# Reshaping an antibody interface against glucan 1,6-alpha-glucosidase

Our target was glucan 1,6-alpha-glucosidase from Lacticaseibacillus paracasei subsp. paracasei.

Target sequence (residues unprefixed): MNVEAALAAPESVFYTYQQLIALRHEHDIVVHGAFTLLATVPGVMAYYRTLGTARWLVVANLTATIQPFHLPAPLKQVLITNLPGTPGETLAPYQTFAAVID

Starting antibody Fv (heavy chain H: and light chain L:, each numbered sequentially): VH: EVHLVESGGALVKPGGSLKLSCAASGFTSIILGMSWVRQTPDKRLEWVATILFDGISTYYPDSVKGQFTISRDNAKNTLYLQMSSLKSEDTAMYYCSIDDLFSDTYWGQGTSVTVSS VL: DVLMTQTPLSLPVSLGDQASISCKSSQSLLLNGSVSLLEWYLQKPGQSPKLLVYKASNRYSGVPDRFSGSGSGTDFTLKISRVEAEDLGTYYCFQLTHLPLAFGGGTKLEIK

Co-folded model of the target and the binder:
Amino acid sequence: MNVEAALAAPESVFYTYQQLIALRHEHDIVVHGAFTLLATVPGVMAYYRTLGTARWLVVANLTATIQPFHLPAPLKQVLITNLPGTPGETLAPYQTFAAVID
Amino acid sequence: EVHLVESGGALVKPGGSLKLSCAASGFTSIILGMSWVRQTPDKRLEWVATILFDGISTYYPDSVKGQFTISRDNAKNTLYLQMSSLKSEDTAMYYCSIDDLFSDTYWGQGTSVTVSS
Amino acid sequence: DVLMTQTPLSLPVSLGDQASISCKSSQSLLLNGSVSLLEWYLQKPGQSPKLLVYKASNRYSGVPDRFSGSGSGTDFTLKISRVEAEDLGTYYCFQLTHLPLAFGGGTKLEIK
């Protein structure tokens, strides 16, 4: 079993949900950061949360098909993801992540 | 403003089937999880199903596993609960709830299911 | 399965009293040893439950500071320092650390 398949297992996906729940209340940027919606293809949602100089990118593919998504800047650190690995030029079905971004 | 509206509750006979709906509107963020919670006549709350934003990862307690199926339609932003082989113990007010990334948890007003002969 | 035990089942009070509600879990609610995913809800008659406290001790936005959650791991307490009429209803604890997710049995806060 590769790392990507292990992280996509039901327990790992639920754990990713739990981490997102924990982060949405304790981190100032999630609670207090300014929201900026990004333009994307239909079925993909992407936005920034910005607090001072700190910026998170949050991205979700809400569809059952592979979707294009071009990162607006290099990722510094992937904080939360429901699928392993960093996104390239596409998002896997239902792929969701939050990352620190330049 | 976020609104959740449940529908589909009815009086059904034991062994029957029912499909509940929860229409969600007003969200400007990623929905992390959508759930059904039921409240029995004795006022106990019981979690009965969750579907995560991926639309695939579903979770149930043993009490309803194999009996209930949660699903969502991302295009309509609608949550469903398919119930089959209903028993008197399934009589409850059924609430939908939604967690979003903005630290909010929303609940609908509920839809009533009564299983009785 | 995690068993969630609330006490008392009924808590009659006079307005202005301090109230204390206990929730105990059969397993630790710490996620990775750091944060207890334990929530407190209030349900007023004819209404849906409303979140009061998340992660054991954090008041939700807009909740008055007379509400105070405490505890970690398996033992949790919700305190109301000075009960007001709008605080009446049924309080539930809820855990998100373990599947299946589970509520406590509820505590009815009512005027004596």
């Amino acid at each position: 079993m590769n790392v990507e398949a292990a992280l996509a297992a039901p327990e790992s996906v639920f754990y990713t949900y739990q981490q997102l729940i924990a982060l949405r209340h304790e981190h100032d940027i999630v609670v207090h950061g300014a929201f900026t919606l990004l333009a994307t293809v239909p079925g993909v949602m992407a936005y920034y949360r910005t607090l001072g100089t700190a910026r998170w990118l949050v991205v979700a593919n809400l569809t059952a098909t592979i979707q294009p998504f071009h990162l607006p800047a290099p990722l510094k650190q992937v904080l939360i993801t429901n699928l392993p690995g960093t996104p390239g030029e596409t998002l896997a079905p239902y792929q969701t992540f939050a990352a620190v971004i330049d | 403003e976020v609104h959740l509206v449940e529908s589909g509750g009815a009086l059904v006979k034991p062994g029957g089937s029912l499909k509940l709906s929860c229409a969600a509107s007003g969200f400007t963020s990623i929905i992390l999880g959508m759930s059904w919670v039921r409240q029995t006549p004795d006022k106990r709350l019981e979690w009965v199903a969750t579907i995560l934003f991926d639309g695939i990862s579903t979770y149930y307690p043993d009490s309803v596993k194999g009996q209930f199926t949660i699903s969502r339609d991302n295009a309509k932003n609608t949550l469903y609960l398919q119930m089959s082989s209903l028993k008197s113990e399934d009589t409850a007010m059924y609430y939908c709830s939604i967690d979003d990334l903005f630290s909010d948890t929303y609940w609908g007003q509920g839809t009533s299911v009564t299983v009785s002969s | 399965d995690v068993l969630m035990t609330q006490t008392p089942l009924s808590l009659p009070v006079s307005l202005g009293d301090q109230a204390s509600i206990s929730c105990k879990s059969s397993q630790s609610l710490l996620l990775n040893g750091s944060v207890s995913l334990l929530e407190w809800y209030l349900q007023k008659p004819g209404q849906s439950p409303k979140l009061l406290v998340y992660k054991a001790s954090n008041r939700y936005s807009g909740v008055p500071d007379r509400f105070s959650g405490s505890g970690s791991g398996t033992d949790f307490t919700l305190k109301i320092s000075r009960v007001e009429a709008e605080d009446l209803g049924t309080y539930y604890c809820f855990q998100l650390t373990h599947l299946p997710l589970a509520f406590g049995g509820g505590t009815k806060l009512e005027i004596k």

Every structure and every effect described here came from computed predictions, and none was measured.

## 1. H:S29G

We began with H:S29G, a CDR-H1 substitution that was predicted to boost binding. Serine had only grazed Met45 and Tyr47 of the target, while glycine also brushed Phe35 and Arg49. Elsewhere, H:Phe102 gained Ala98 and L:Leu101 eased away from Phe14. Glycine's small size and flexibility may have helped the loop settle against the target's strands. This mutant became the working design.

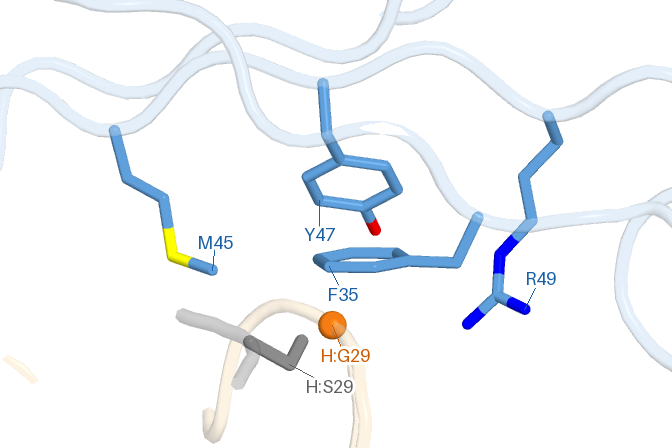
H:S29G is shown with the old residue in gray, the new one in orange, and target residues Phe35, Met45, Tyr47 and Arg49 in blue. In every panel, a dashed line is a polar contact in that particular model; a bond that most other predictions lack is treated as absent in the text.

## 2. H:L32D/L:E39D

The pair H:L32D/L:E39D was predicted to diminish binding sharply. H:Leu32 in CDR-H1 had nestled against helical Tyr17, Leu20 and Ile21, and L:Glu39 in CDR-L1 had formed a salt bridge with Arg24. The mutant could not be placed reliably, so its contacts were unknown. A charge in a hydrophobic patch, an acid too short for its partner, or both could have been responsible.

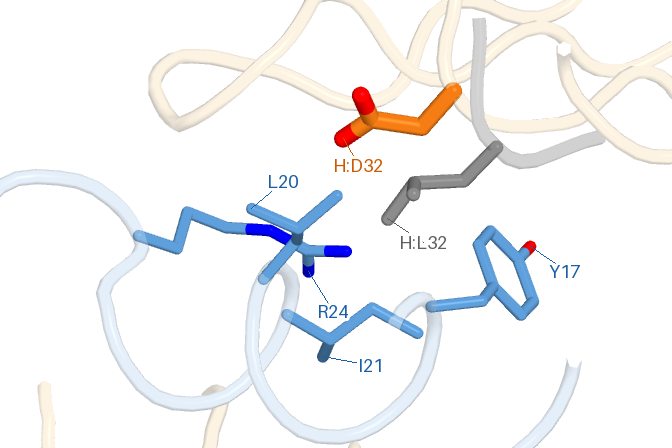
H:L32D appears with target residues Tyr17, Leu20, Ile21 and Arg24.

## 3. H:D54N

In CDR-H2, H:D54N diminished predicted binding. Aspartate had skimmed Val13, Leu62 and Tyr94, whereas asparagine rested against Leu62. Despite some added packing elsewhere, H:Thr28 lost Phe35 and its hydrogen bonds to Arg49, which may have outweighed the gains. Aspartate stayed.

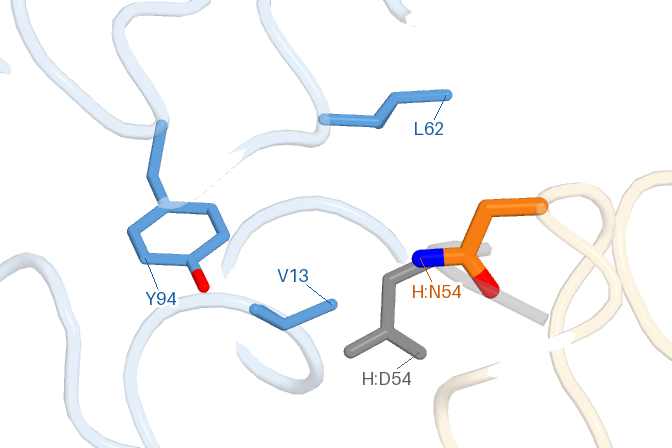
H:D54N is drawn beside the target's Val13, Leu62 and Tyr94.

## 4. H:T28R/H:F53E

With H:T28R/H:F53E, predicted binding was greatly diminished. H:Thr28 in CDR-H1 had engaged Phe35 and Arg49, while H:Phe53 in CDR-H2 had lain among Val13, Thr16, Tyr17, Leu62 and Tyr94. No dependable pose emerged for the mutant. Arginine may have repelled Arg49, and glutamate probably suited the largely nonpolar pocket poorly, but their effects could not be separated.

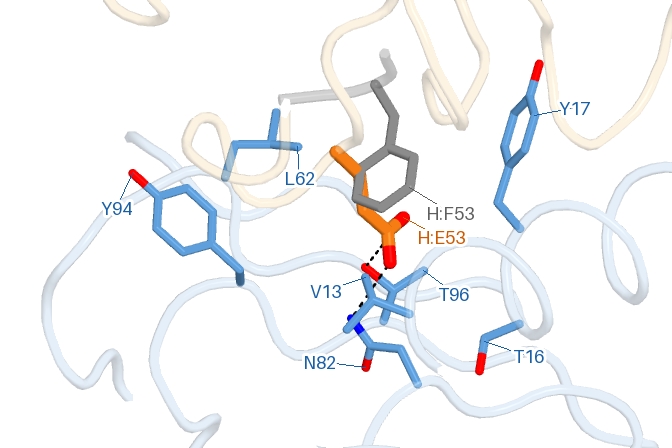
H:F53E is shown among target residues including Val13, Thr16, Tyr17, Leu62 and Tyr94.

## 5. H:I30L/H:D100L

Next came H:I30L/H:D100L, which was predicted to boost binding. In CDR-H1, leucine kept isoleucine's contact with Met45 but traded Tyr47 and Ala60 for Leu62. In CDR-H3, H:Asp100 had made a backbone hydrogen bond to Arg24, and its replacement found no lasting partner.

Nearby, however, H:Phe102 gained Leu23, Thr96 and a backbone-to-backbone hydrogen bond with His25. The benefit may therefore have been indirect, although this mutant alone could not assign it to either substitution. Both entered the working design.

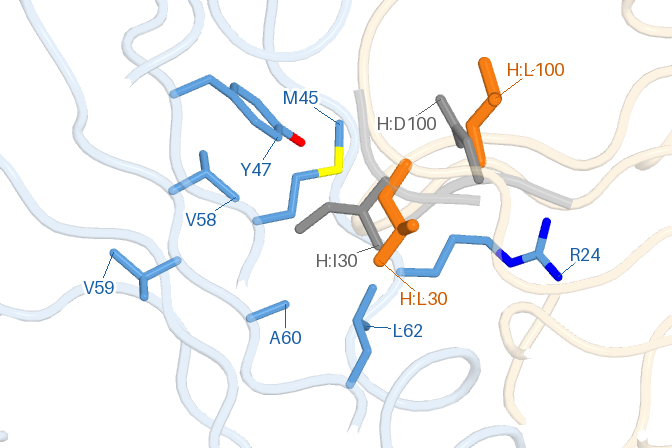
H:I30L/H:D100L appears with target residues including Arg24, Met45, Tyr47, Ala60 and Leu62.

## 6. L:V35I/L:Y54Q

On the light chain, L:V35I/L:Y54Q was predicted to diminish binding. The CDR-L1 substitution exchanged a faint contact with Ala22 for one with Glu26. The framework residue L:Tyr54 had leaned against Arg24, whereas glutamine merely brushed Arg24 and His25. H:Phe53 also moved from Leu62 and Tyr94 to Asn82 and Thr96. Aromatic rings pair well with arginine, so losing this one may have contributed. Neither substitution was kept.

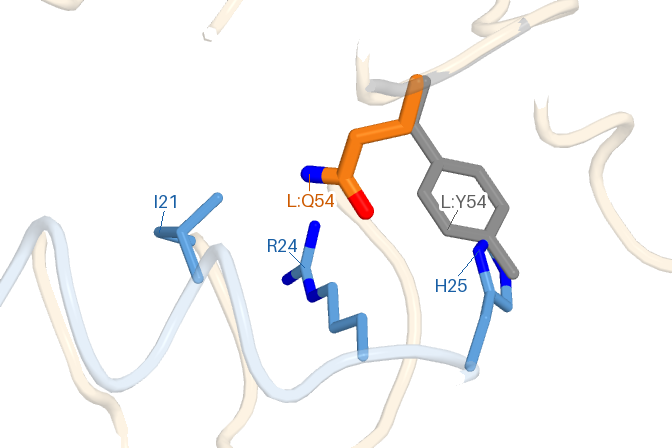
L:Y54Q is shown near the target's Ile21, Arg24 and His25, with the old binder laid onto the new pose.

## 7. L:E39L/L:Y54W

Modelled binding diminished with L:E39L/L:Y54W. Tryptophan preserved the packing against Arg24 and added Ala22, but leucine could not replace the salt bridge from L:Glu39 to Arg24. H:Asp104 gained a backbone hydrogen bond to Arg24, while H:Phe102 lost its bond with His25. Removing the arginine's charged partner was a plausible cost, though it was not tested alone. The working design stood.

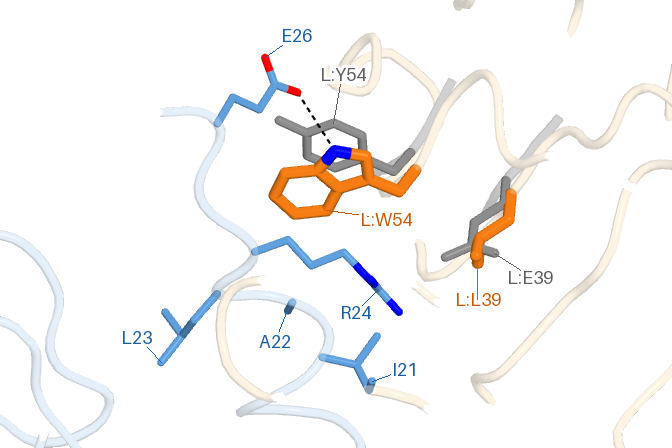
L:E39L/L:Y54W is drawn with target residues Ile21, Ala22, Leu23, Arg24 and Glu26.

## 8. H:T28Y

The single substitution H:T28Y was predicted to diminish binding. Tyrosine retained Phe35 and reached Leu37, but gave up threonine's side-chain and backbone hydrogen bonds to Arg49. Nearby H:Leu30 slipped from Met45 and Leu62 to Ala60. A small hydrogen-bonding residue apparently suited this part of CDR-H1 better than a large ring, and threonine stayed.

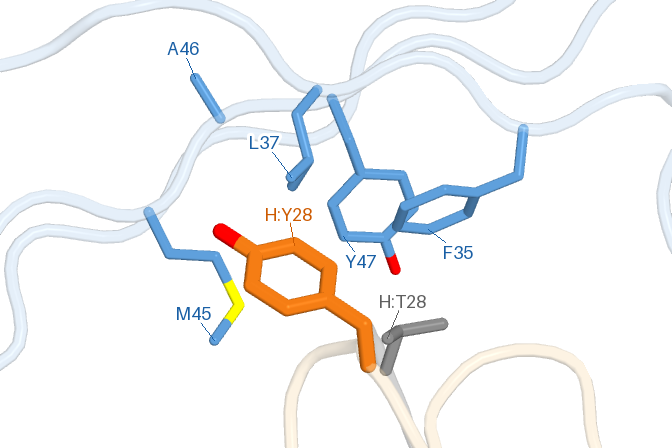
H:T28Y appears with the target's Phe35, Leu37, Met45, Ala46 and Tyr47, with the old binder overlaid on the new pose.

## 9. L:N32V/L:L96V

Together, L:N32V/L:L96V diminished predicted binding. L:Asn32 in CDR-L1 had hydrogen-bonded to Tyr15 and the Met1 backbone, while valine kept only the packing against Tyr15. In CDR-L3, L:Val96 preserved the backbone bond to Gln18 and gained Ile21, which H:Leu32 lost. The missing polar contacts may have explained the decline, but either substitution could have contributed. Both were dropped.

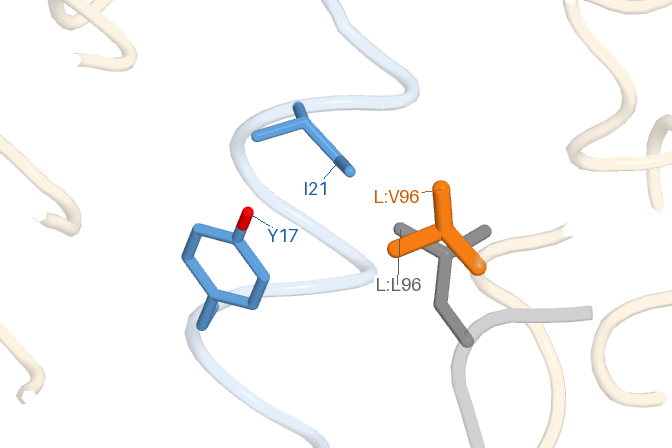
L:L96V is shown beside target residues Tyr17 and Ile21.

## 10. H:D99Y

In CDR-H3, H:D99Y was predicted to diminish binding. Aspartate had touched Tyr17 and Ile21 and hydrogen-bonded to Tyr17. Tyrosine extended that packing to Arg24 but lost the bond, and CDR-H1 lost contacts with Ile21, Met45 and Leu62. Extra bulk seemed a poor exchange for a well-placed polar group, so the working design was unchanged.

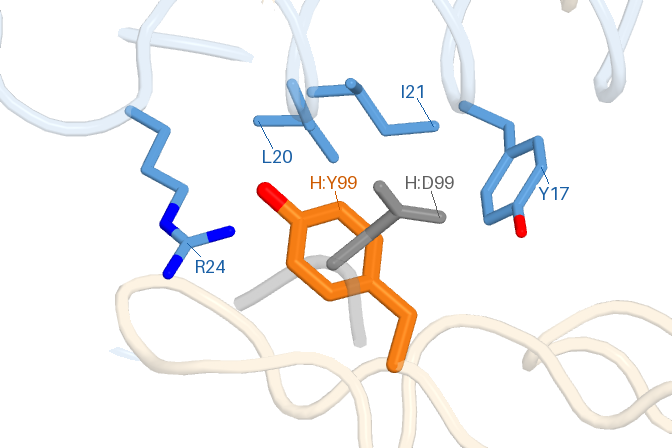
H:D99Y is drawn against the target's Tyr17, Leu20, Ile21 and Arg24.

## 11. H:L30I

The reversion H:L30I was predicted to boost binding. Isoleucine held leucine's contacts with Met45 and Leu62 and recovered Tyr47, perhaps because branching nearer the backbone fitted this surface better. L:Tyr54 also gained a hydrogen bond to the Arg24 backbone.

This became the working design. Because it differed from the first mutant only by H:D100L, it pointed to that substitution as the source of the fifth mutant's gain.

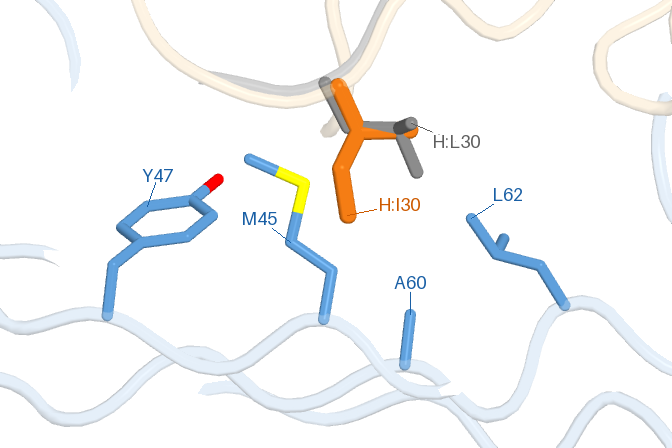
H:L30I appears with target residues Met45, Tyr47, Ala60 and Leu62.

## 12. L:L37F

For L:L37F in CDR-L1, the prediction was diminished binding. Phenylalanine met Gln18 and Ala22 just as leucine had, so the local contacts did not explain the result. Farther away, H:Ile30 lost Leu62 and L:Tyr54 lost its hydrogen bond to Arg24, suggesting that the larger ring shifted the fit. Leucine was retained.

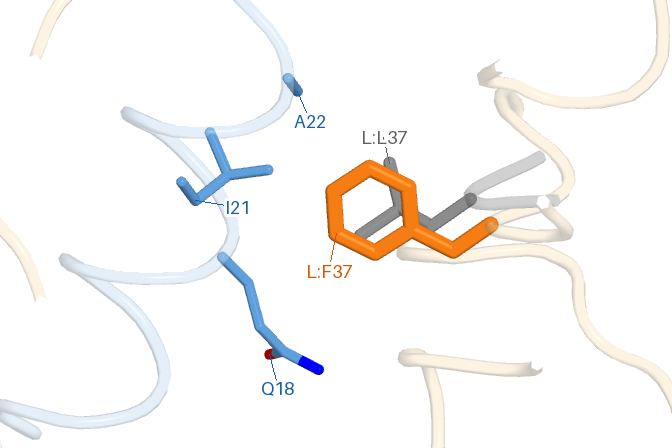
L:L37F is shown with the target's Gln18, Ile21 and Ala22.

## 13. L:T97N/L:L101F

The CDR-L3 mutant L:T97N/L:L101F was predicted to boost binding. L:Asn97 made the same backbone hydrogen bond to Gln18 as threonine. Where L:Leu101 had scarcely reached Phe14, phenylalanine lay against both Phe14 and Tyr17. That aromatic cluster offered a plausible explanation, although neither substitution was tested alone. Both joined the working design.

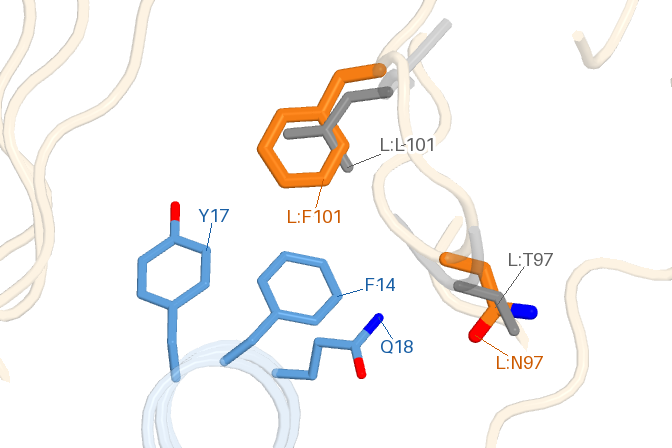
L:T97N/L:L101F is drawn beside target residues Phe14, Tyr17 and Gln18.

## 14. H:F53H/H:F102L

Predicted binding diminished steeply with H:F53H/H:F102L. Histidine kept Leu62 and hydrogen-bonded to Thr96 and the Tyr94 backbone, but surrendered packing against Val13, Thr16 and Tyr94. In CDR-H3, leucine kept Leu23 and Val58 and added Trp56, yet lost Ile80, Thr96, Phe97, Ala98 and the His25 bond. H:Thr28 also lost its bonds to Arg49. The new contacts apparently could not replace the broad phenylalanine packing, and the pair was discarded.

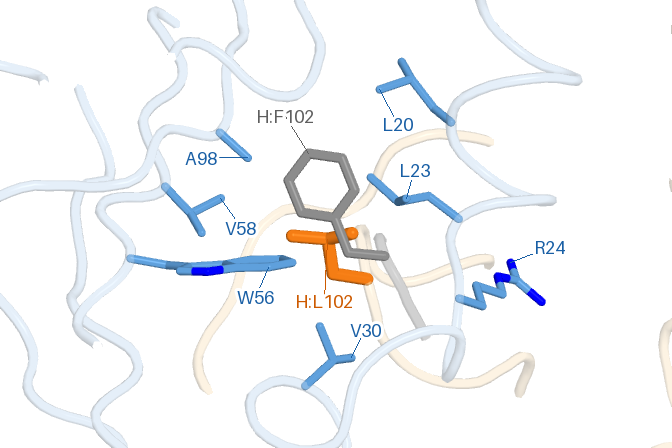
H:F102L appears among target residues including Leu23, Trp56, Val58 and Ala98.

## 15. H:G29Y/H:F53Y

H:G29Y/H:F53Y was predicted to diminish binding by a large margin. Despite its size, H:Tyr29 made only glancing contacts, as glycine had. H:Tyr53 held Val13 and Thr16 but lost Leu62 and Tyr94. Meanwhile, H:Thr28 lost its Arg49 bonds and H:Ile30 lost Tyr47. Crowding in CDR-H1, a poorly accommodated hydroxyl in CDR-H2, or both may have been responsible. Neither substitution was carried forward.

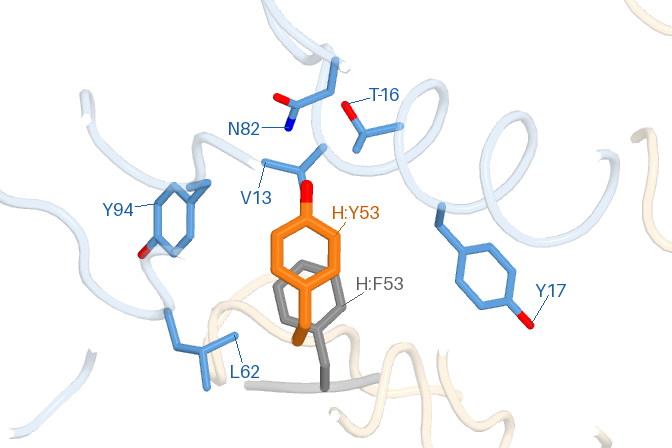
H:F53Y is shown with target residues including Val13, Thr16, Leu62 and Tyr94.

## What this target wanted from a binder

The best design overall was the thirteenth mutant. Its combined substitutions, H:S29G/H:D100L/L:T97N/L:L101F, were predicted to boost binding greatly over the start, in a confidently modelled complex.

Final sequence: VH: EVHLVESGGALVKPGGSLKLSCAASGFTGIILGMSWVRQTPDKRLEWVATILFDGISTYYPDSVKGQFTISRDNAKNTLYLQMSSLKSEDTAMYYCSIDLLFSDTYWGQGTSVTVSS VL: DVLMTQTPLSLPVSLGDQASISCKSSQSLLLNGSVSLLEWYLQKPGQSPKLLVYKASNRYSGVPDRFSGSGSGTDFTLKISRVEAEDLGTYYCFQLNHLPFAFGGGTKLEIK

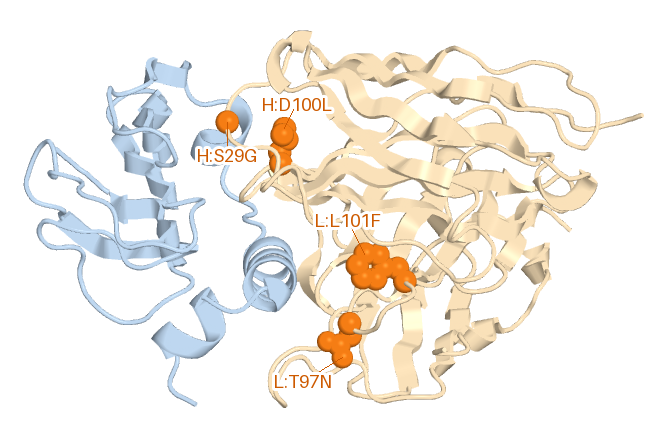
The whole final complex is shown with the target in pale blue, the binder in pale orange, and side chains that differ from the start as orange spheres.

The predictions favored closely fitted hydrophobic side chains. H:Phe53 bridged Val13, Leu62 and Tyr94, H:Phe102 lay among Leu23, Val58, Ile80 and Phe97, and H:Ile30 covered Met45 and Tyr47. Along the target's helix, H:Leu32 met Tyr17, Leu20 and Ile21, while L:Phe101 met Phe14 and Tyr17. H:Gly29 and H:Leu100 seemed to help indirectly, perhaps by positioning their loops.

Around that core, the predictions favored specific polar partners: H:Thr28 for Arg49, H:Asp99 for Tyr17 and, on evidence from paired substitutions only, L:Asn32 for Tyr15 and acidic L:Glu39 with aromatic L:Tyr54 for Arg24.

They argued against putting charges into the hydrophobic patches, trading hydrogen bonds for bulk, and enlarging a side chain such as L:Leu37 that already reached its partners.